# Replacements in a minibinder against a probable molybdenum cofactor guanylyltransferase

Target, from unclassified Acidobacteriota: MSTAHDKPPRGSFGPQQRSGPAVASARLTTNGSISWTAAILAGGQARRLGGIDKSALVVGTSSILERQLSLLRGLTPHILIVASDRSPVRTGEIRVVADRIAGAGALGGLYTALMDAPTEQVLVIGCDMPFLDAPFLTYLMERGRDADAAVPRDARGRHPLCASYARRIAGHLHDCIMAGNLRVGDALLDLAVRELGPDELAPFNRDGRLLLNINTPDDYARARA

Starting binder, 86 residues: MKMTKEEFFKRAKELSDIIFETPDKDFDFDEAAKKLKDLFESFKKSHPEEISEPIDKRYEEVINKGKSKESLFFFIILLLLKYPPP

Modelled complex:
């Protein structure tokens, strides 16, 4: 299922909604299925850990990229991988696209994801987060409906590379890049951002690993335990 | 035999398309795994310095464990991402 016809009532949020139309007697037909694109940012220096491509690191029985693709395949038919310096390629439901603006770091990747997404709402995740799960991502995308962005914050801070974004903000991101302002966090300061704080995340983050980024060899060692 | 990165990419994409297009009921894991093995080993022989330990370890797992169509497909996507044509 790629879309739903409905928005759930406030306070009765459920993750099963994305598998098909909302199944509530009061909501037989809605404003249409909410469909969103998932984009994995796999380009630039952010994907590397000591010269090793983070997306290839094995956690449990599969690489981070494979874990993310398996997860996203169950949530949306619209999957992008944003990578540097290459011609676009498509295989199956997966599209690999190149950064539209060279040298713009993670903000450039975010911009590219928004420009190449076939939907207004876009989930953007970094290729270094092995423990994301379907209940959380479903919740995040519901919370991000109608917002410029929805960004979780845990004890380590905000995670703008695990967040919902509206495609409509792409022009703003472009302006930031052209002005030389390449920090994703700074680009979000002028936008209507919903922050999902630690209390809101607690039901999804019981072992503290949900939003773990693998940035160091120690992070990788802990993720493999 | 020396395989170029362009030839590797072309053949990897062709294999990923075949795997995706083959219905689960018709999918022969051992046949697909053999094709991936022939392709990857040829590439590794031609470009041994391009193959990192994580890639090589994951390759061995995908070929020898689990017998998952999905694992073959996503591993090839990782290869397409990692080894683009020049």
């Amino acid at each position: 299922m790629s879309t739903a016809h409905d928005k759930p009532p406030r306070g009765s949020f459920g993750p099963q909604q994305r598998s098909g139309p909302a199944v509530a007697s009061a909501r037989l037909t809605t404003n249409g299925s909410i469909s969103w694109t998932a984009a994995i940012l796999a380009g630039g220096q952010a994907r590397r850990l000591g010269g090793i491509d983070k997306s290839a690191l094995v956690v449990g029985t599969s690489s981070i990229l494979e874990r993310q693709l398996s997860l996203l395949r169950g949530l949306t038919p619209h999957i992008l991988i944003v990578a540097s310096d290459r011609s676009p390629v498509r295989t199956g439901e997966i599209r690999v696209v190149a950064d539209r603006i060279a040298g713009a770091g993670a903000l450039g990747g975010l911009y590219t994801a928004l420009m190449d997404a076939p939907t207004e709402q876009v989930l953007v995740i970094g290729c270094d987060m092995p423990f994301l799960d379907a209940p959380f991502l479903t919740y995040l995308m519901e919370r991000g409906r109608d917002a410029d962005a929805a960004v979780p914050r845990d004890a380590r801070g905000r995670h703008p590379l695990c967040a919902s974004y509206a495609r409509r903000i792409a022009g703003h991101l472009h302006d930031c890049i052209m002005a030389g302002n390449l920090r994703v966090g700074d680009a979000l300061l002028d936008l209507a951002v919903r922050e999902l704080g630690p209390d809101e995340l607690a039901p999804f983050n019981r072992d503290g690993r949900l939003l773990l980024n693998i940035n160091t060899p120690d992070d990788y060692a802990r993720a493999r335990a | 035999m020396k395989m170029t990165k362009e030839e590797f990419f072309k053949r990897a994409k062709e294999l990923s398309d075949i795997i995706f297009e083959t219905p689960d009921k018709d999918f022969d894991f051992d046949e697909a795994a053999k094709k991936l093995k022939d392709l990857f080993e040829s590439f590794k022989k031609s470009h041994p310095e391009e193959i990192s330990e994580p890639i090589d370890k994951r390759y061995e797992e995908v070929i020898n464990k689990g017998k998952s169509k999905e694992s073959l497909f996503f591993f090839i996507i990782l290869l397409l991402l990692k080894y683009p044509p020049p």

The target site combined hydrophobic residues (A56, L65, L69, I81, V89, I94) with polar and charged ones (D53, E66, S70, R73, R86, T91). Binder helix 1 lay along target V89 to G92, helix 3 reached target A56 and E66, and helix 4 covered much of the hydrophobic surface.

All structures and outcomes here were computed from predictions of the interface, not measured. Each round began from the parent sequence, the best design up to that point.

## Round 1: R58→N

The binder with R58→N was predicted to bind about as avidly as the parent sequence. On helix 3, arginine had formed a salt bridge with target E66 and a hydrogen bond to the target T61 backbone. The shorter asparagine kept only its packing against target V58. New contacts from binder P54 and K57 to target L57 and V58 may have compensated. R58 was retained.

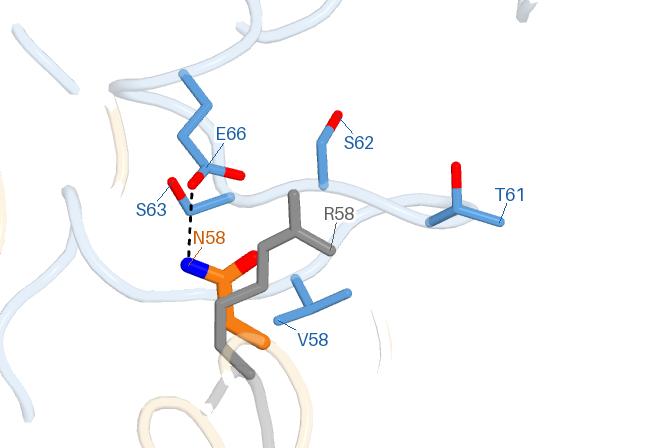
R58→N near target V58, T61 and E66, with the old side chain gray, the new one orange and target residues blue. Only one of the repeated predictions is pictured each time, with dashes for its possible hydrogen bonds; a bond that most other predictions lack is treated as absent in the text.

## Round 2: E70→S

Variant E70→S showed a large loss in predicted affinity and was dropped. On helix 4, glutamate had hydrogen-bonded to target S70 and paired with target R73. Serine is uncharged and probably too short to do both jobs, though the variant could not be placed reliably on the target.

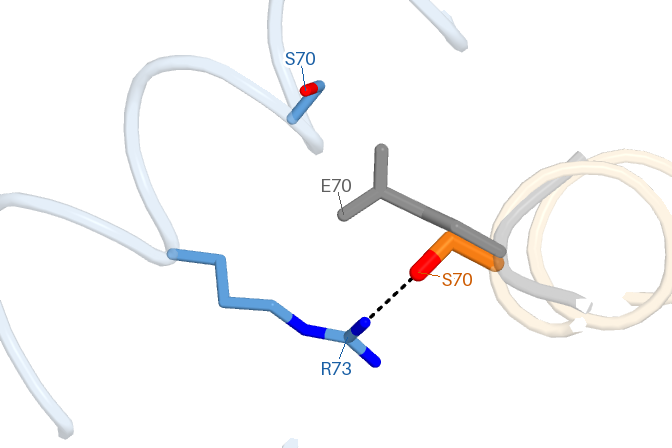
E70→S beside target S70 and R73.

## Round 3: F20→L

F20→L rendered the modelled binder far less potent at binding, so F20 stayed. Its ring, on helix 1, had rested against target G92. Glycine leaves the backbone exposed, which may suit a flat ring better than branched leucine. No dependable complex emerged to confirm this.

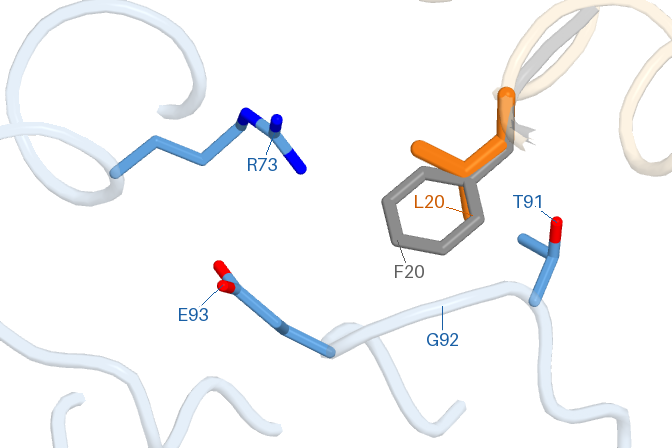
F20→L near target T91, G92 and E93.

## Round 4: F73→Y/P84→W

F73→Y/P84→W made the binder inferior to the parent sequence in predicted binding, and was discarded. Where F73 had only grazed the target, tyrosine hydrogen-bonded to the target T91 backbone. Tryptophan extended the loop's contact from target R86 to residues including A83, V89 and V96. However, binder L81 lost its packing on target A42 and its backbone hydrogen bond to target R86. The new contacts may have displaced better ones.

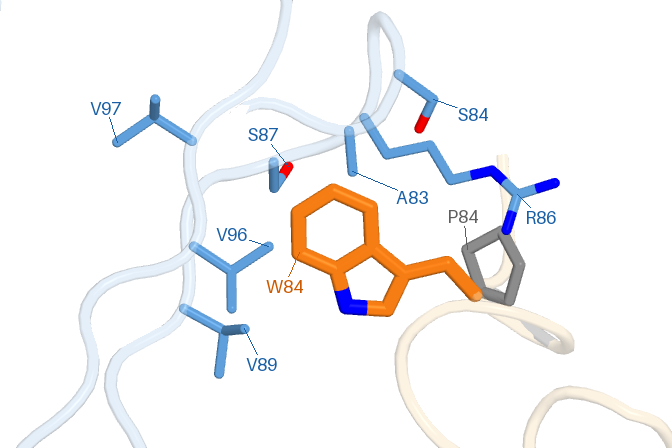
P84→W among target A83, R86, V89 and V96.

## Round 5: R58→I/L80→V

R58→I/L80→V was flagged as sharply down in computed affinity and went no further. Isoleucine cannot reproduce the salt bridge to target E66, and binder L80 had made a backbone hydrogen bond to target R86. Since asparagine was tolerated at 58, lost charge seems an incomplete explanation. Both new residues are β-branched and may have strained their helices, but the modelled complex was too uncertain to tell.

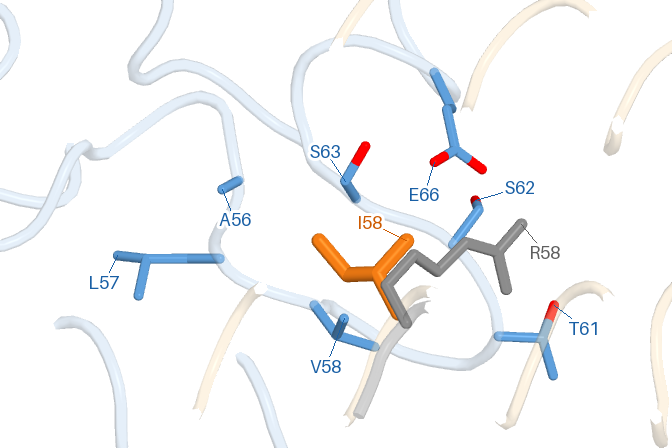
R58→I, overlaid on the parent's pose, near target V58, T61 and E66.

## Round 6: I77→L

With I77→L, the design ranked far below the parent sequence in predicted binding, and I77 was kept. Isoleucine had nestled against target L69, T91 and I94, whereas the leucine variant found no convincing placement. The two residues differ only in branching, which suggests that this spot selects for shape.

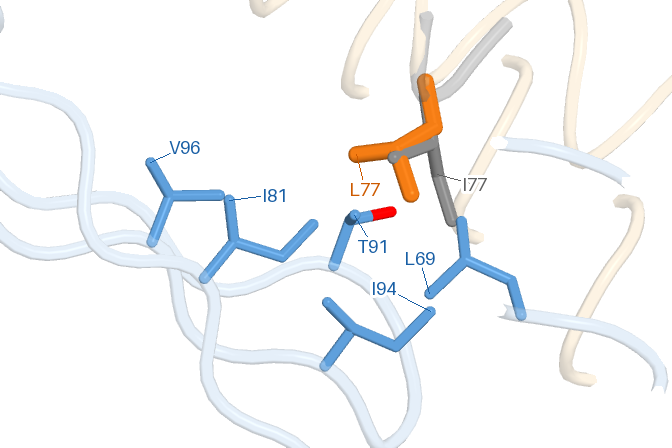
I77→L among target L69, T91 and I94.

## Round 7: P86→N

The binder with P86→N was expected to bind more avidly, and became the parent sequence. Neither residue at this C-terminal position held a lasting contact with the target, so the contacts did not explain the gain.

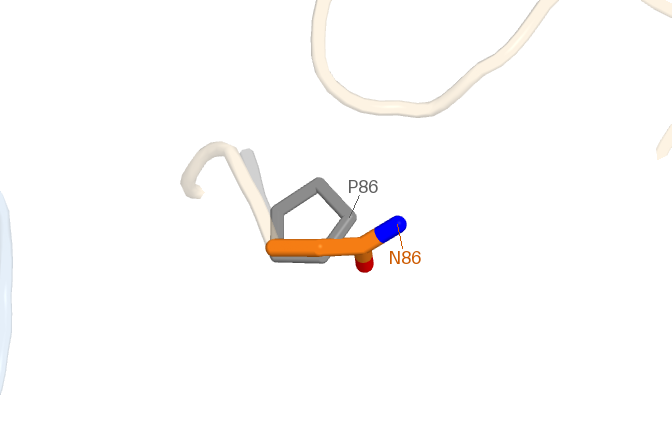
P86→N, with no target residue close enough to draw.

## Round 8: S52→P/L81→V

Variant S52→P/L81→V gained predicted affinity, and both replacements were carried forward. On helix 4, leucine had touched target A42 and I81; the smaller valine met target I81 and V96. Binder position 52 made no stable contact before or after, although proline may have stiffened its loop. Binder K57 also no longer lay close to the like-charged target R224. Neither replacement was tested alone.

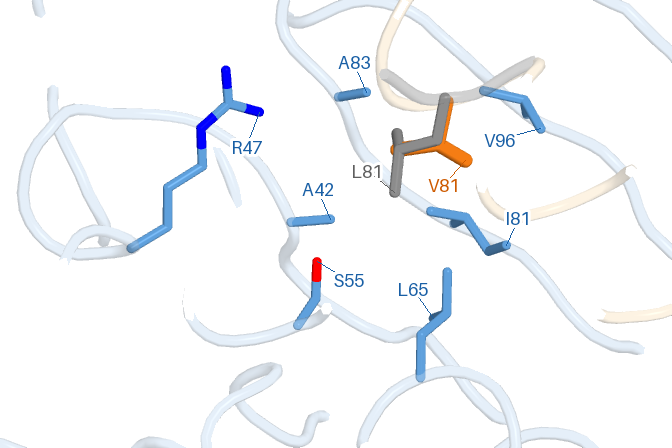
L81→V near target A42, I81 and V96.

## Round 9: K82→I

K82→I rendered the binder more potent in modelled binding and joined the parent sequence. Lysine had merely brushed target D53, while isoleucine packed against both D53 and A56, apparently extending the hydrophobic face of helix 4. Binder P52 also reached target I52 and binder F74 reached target I94, although binder E70 lost its hydrogen bond to target S70.

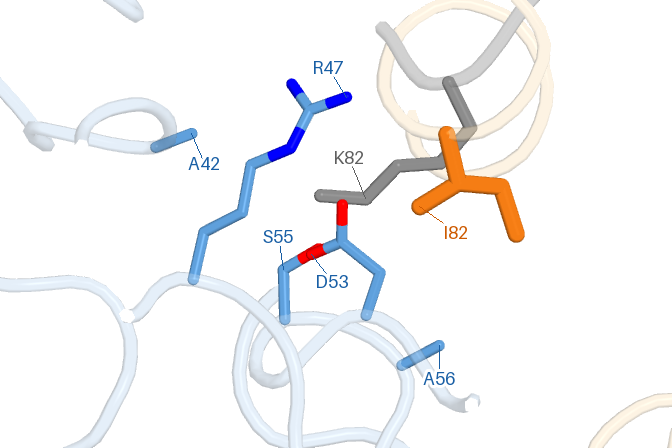
K82→I beside target D53 and A56.

## Round 10: F9→A/F75→L

In predicted binding, F9→A/F75→L left the design far inferior to the parent sequence, and it was rejected. Binder F9 had covered target S87 and V89, contacts that alanine did not maintain. Binder F75 had leaned on target E66, which leucine hardly reached. Lost aromatic surface was a plausible cause, at either position or both.

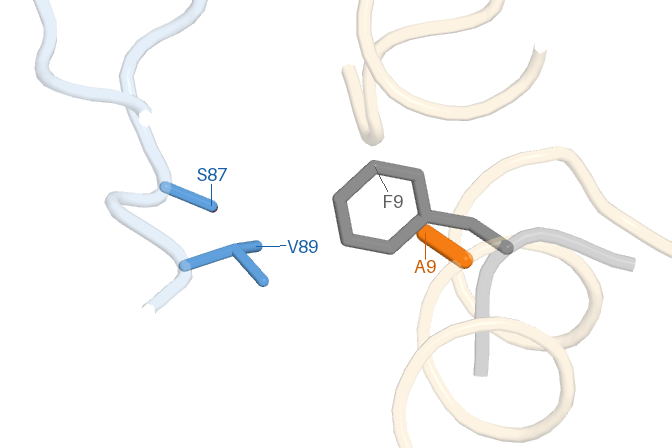
F9→A near target S87 and V89.

## Round 11: V62→Q/P85→T

For V62→Q/P85→T, computed affinity went down, and the parent sequence stood. Binder position 62 remained at the fringe of target E66. Binder P85 had skimmed target S87, whereas threonine packed against target S84 and D85. The whole binder shifted, bringing its F20 against target F13, G14 and P15 but giving up contacts with target I52, E66 and R73. That exchange may have been unfavorable.

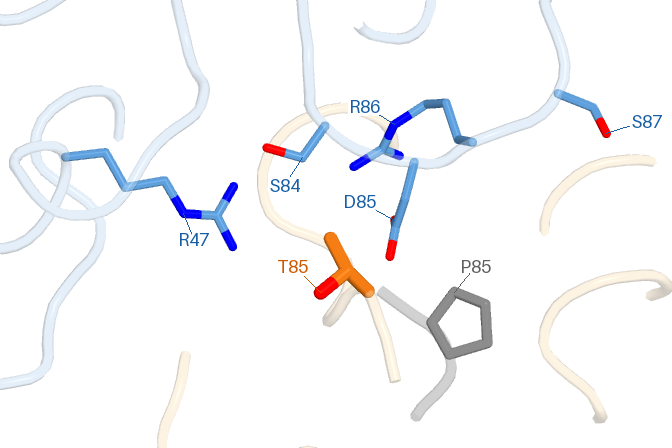
P85→T near target S84, D85 and S87.

## Round 12: S16→L

With S16→L, the binder was predicted to rank far below the parent sequence, and was set aside. Serine on helix 1 had sat against target T91 and hydrogen-bonded to it. Leucine lacks the hydroxyl and probably crowded this close approach; no trustworthy binding arrangement was found.

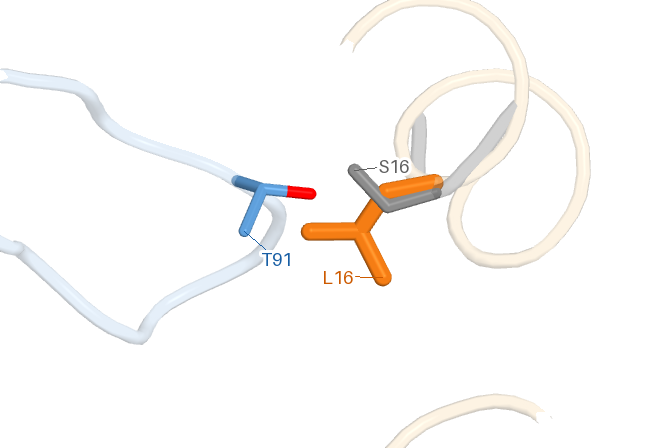
S16→L, overlaid on the parent's pose, beside target T91.

## Round 13: F20→H

The binder with F20→H was expected to bind about as avidly as the parent sequence, which stayed unchanged. Histidine lay against target G92 as phenylalanine had. Together with the earlier leucine result, this suggested that a flat ring mattered more here than hydrophobicity.

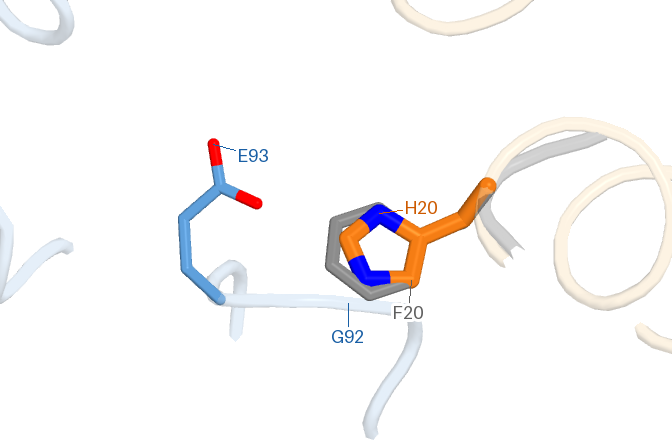
F20→H beside target G92 and E93.

## Round 14: F75→H/I77→F

Variant F75→H/I77→F suffered a large loss in predicted affinity and was not kept. Binder F75 had contacted target E66, and I77 had fitted against target L69, T91 and I94. The new complex was unreliable. Given the sensitivity of position 77, phenylalanine may have been too bulky, but histidine could also have contributed.

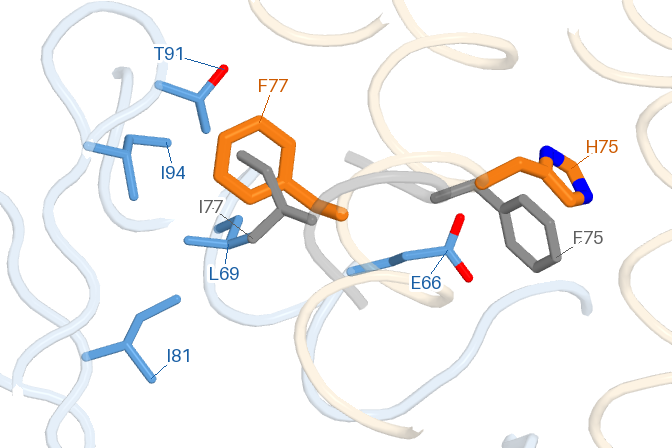
F75→H/I77→F, overlaid on the parent's pose, near target E66, L69, T91 and I94.

## Round 15: P54→Q/F74→L

P54→Q/F74→L rendered the design a more potent binder in the predictions, and it became the parent sequence. Glutamine exchanged proline's packing on target I52 for glancing contacts with target I52, V58 and Y220. Leucine held on to target L69 and S70 but released R73 and I94, while binder F73 settled against target R73. A better fit of helix 4 or a more regular helix 3 is possible, but the contacts, on balance reduced, offered no clear explanation.

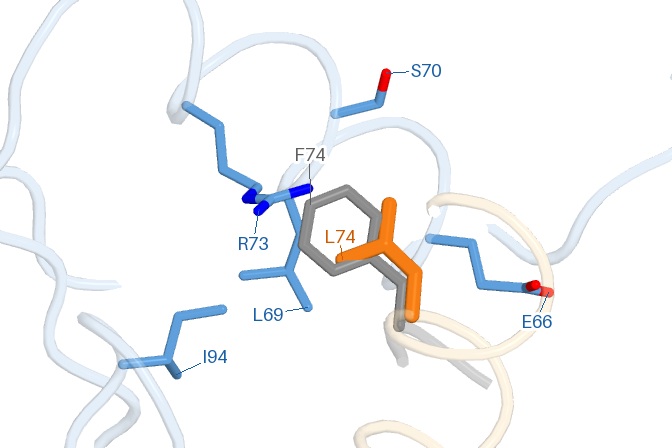
F74→L near target L69, S70, R73 and I94.

## Round 16: D24→E/D56→K

In modelled binding, D24→E/D56→K put the design on par with the parent sequence, and was not adopted. Neither binder position engaged the target consistently before or after, which may explain why even a charge reversal was tolerated.

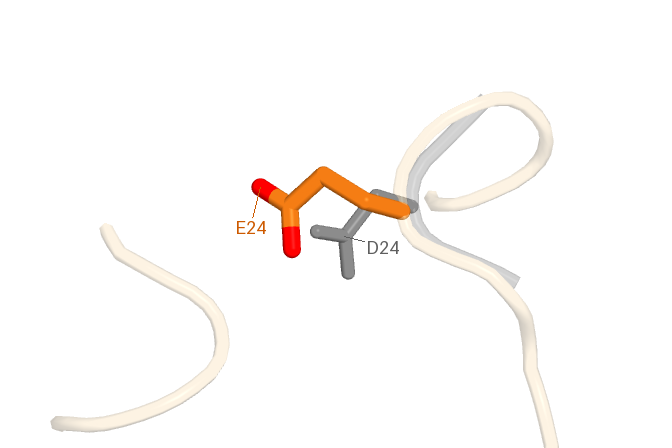
D24→E, with no target residue close enough to draw.

## The final design

The best design came from round 15 and carried S52→P/P54→Q/F74→L/L81→V/K82→I/P86→N. It was predicted to bind far better than the starting binder, with a confidently modelled interface.

Final sequence: MKMTKEEFFKRAKELSDIIFETPDKDFDFDEAAKKLKDLFESFKKSHPEEIPEQIDKRYEEVINKGKSKESLFLFIILLLVIYPPN

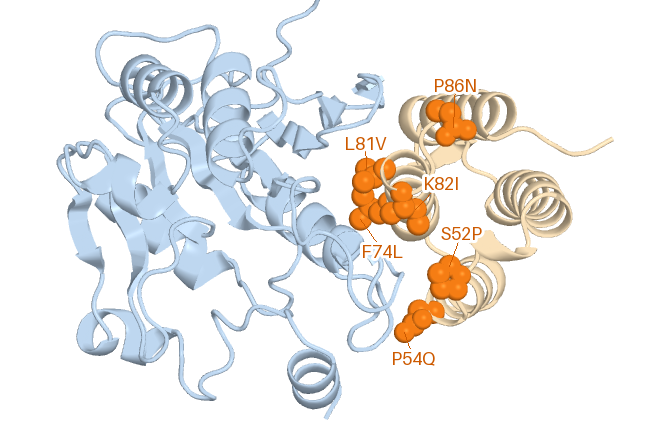
The final complex, with the target pale blue, the binder pale orange and side chains that differ from the start as orange spheres.

## What this target wants from a binder

The predictions favored a closely fitted aliphatic face on binder helix 4: I77 against target L69, T91 and I94, L78 against target A56 and L65, and I82 against target D53 and A56. The smaller L74 and V81 also suited this face, though each arrived with another replacement. Nearby, they favored an acidic residue at binder position 70, long enough to reach target R73.

On helix 1, they favored a small hydrogen-bonding residue at 16 facing target T91, and a flat ring at 20 over target G92. Binder F9 and F75, against target V89 and E66, appeared worth keeping, although the evidence came only from paired replacements. The salt bridge from binder R58 appeared dispensable when asparagine took its place.

The predictions argued against reshaping binder I77, enlarging S16, shortening E70 to serine or removing the ring at 20. Both variants that added contacts through binder positions 84 or 85 also fared worse, so extra contact alone was a poor guide to predicted affinity.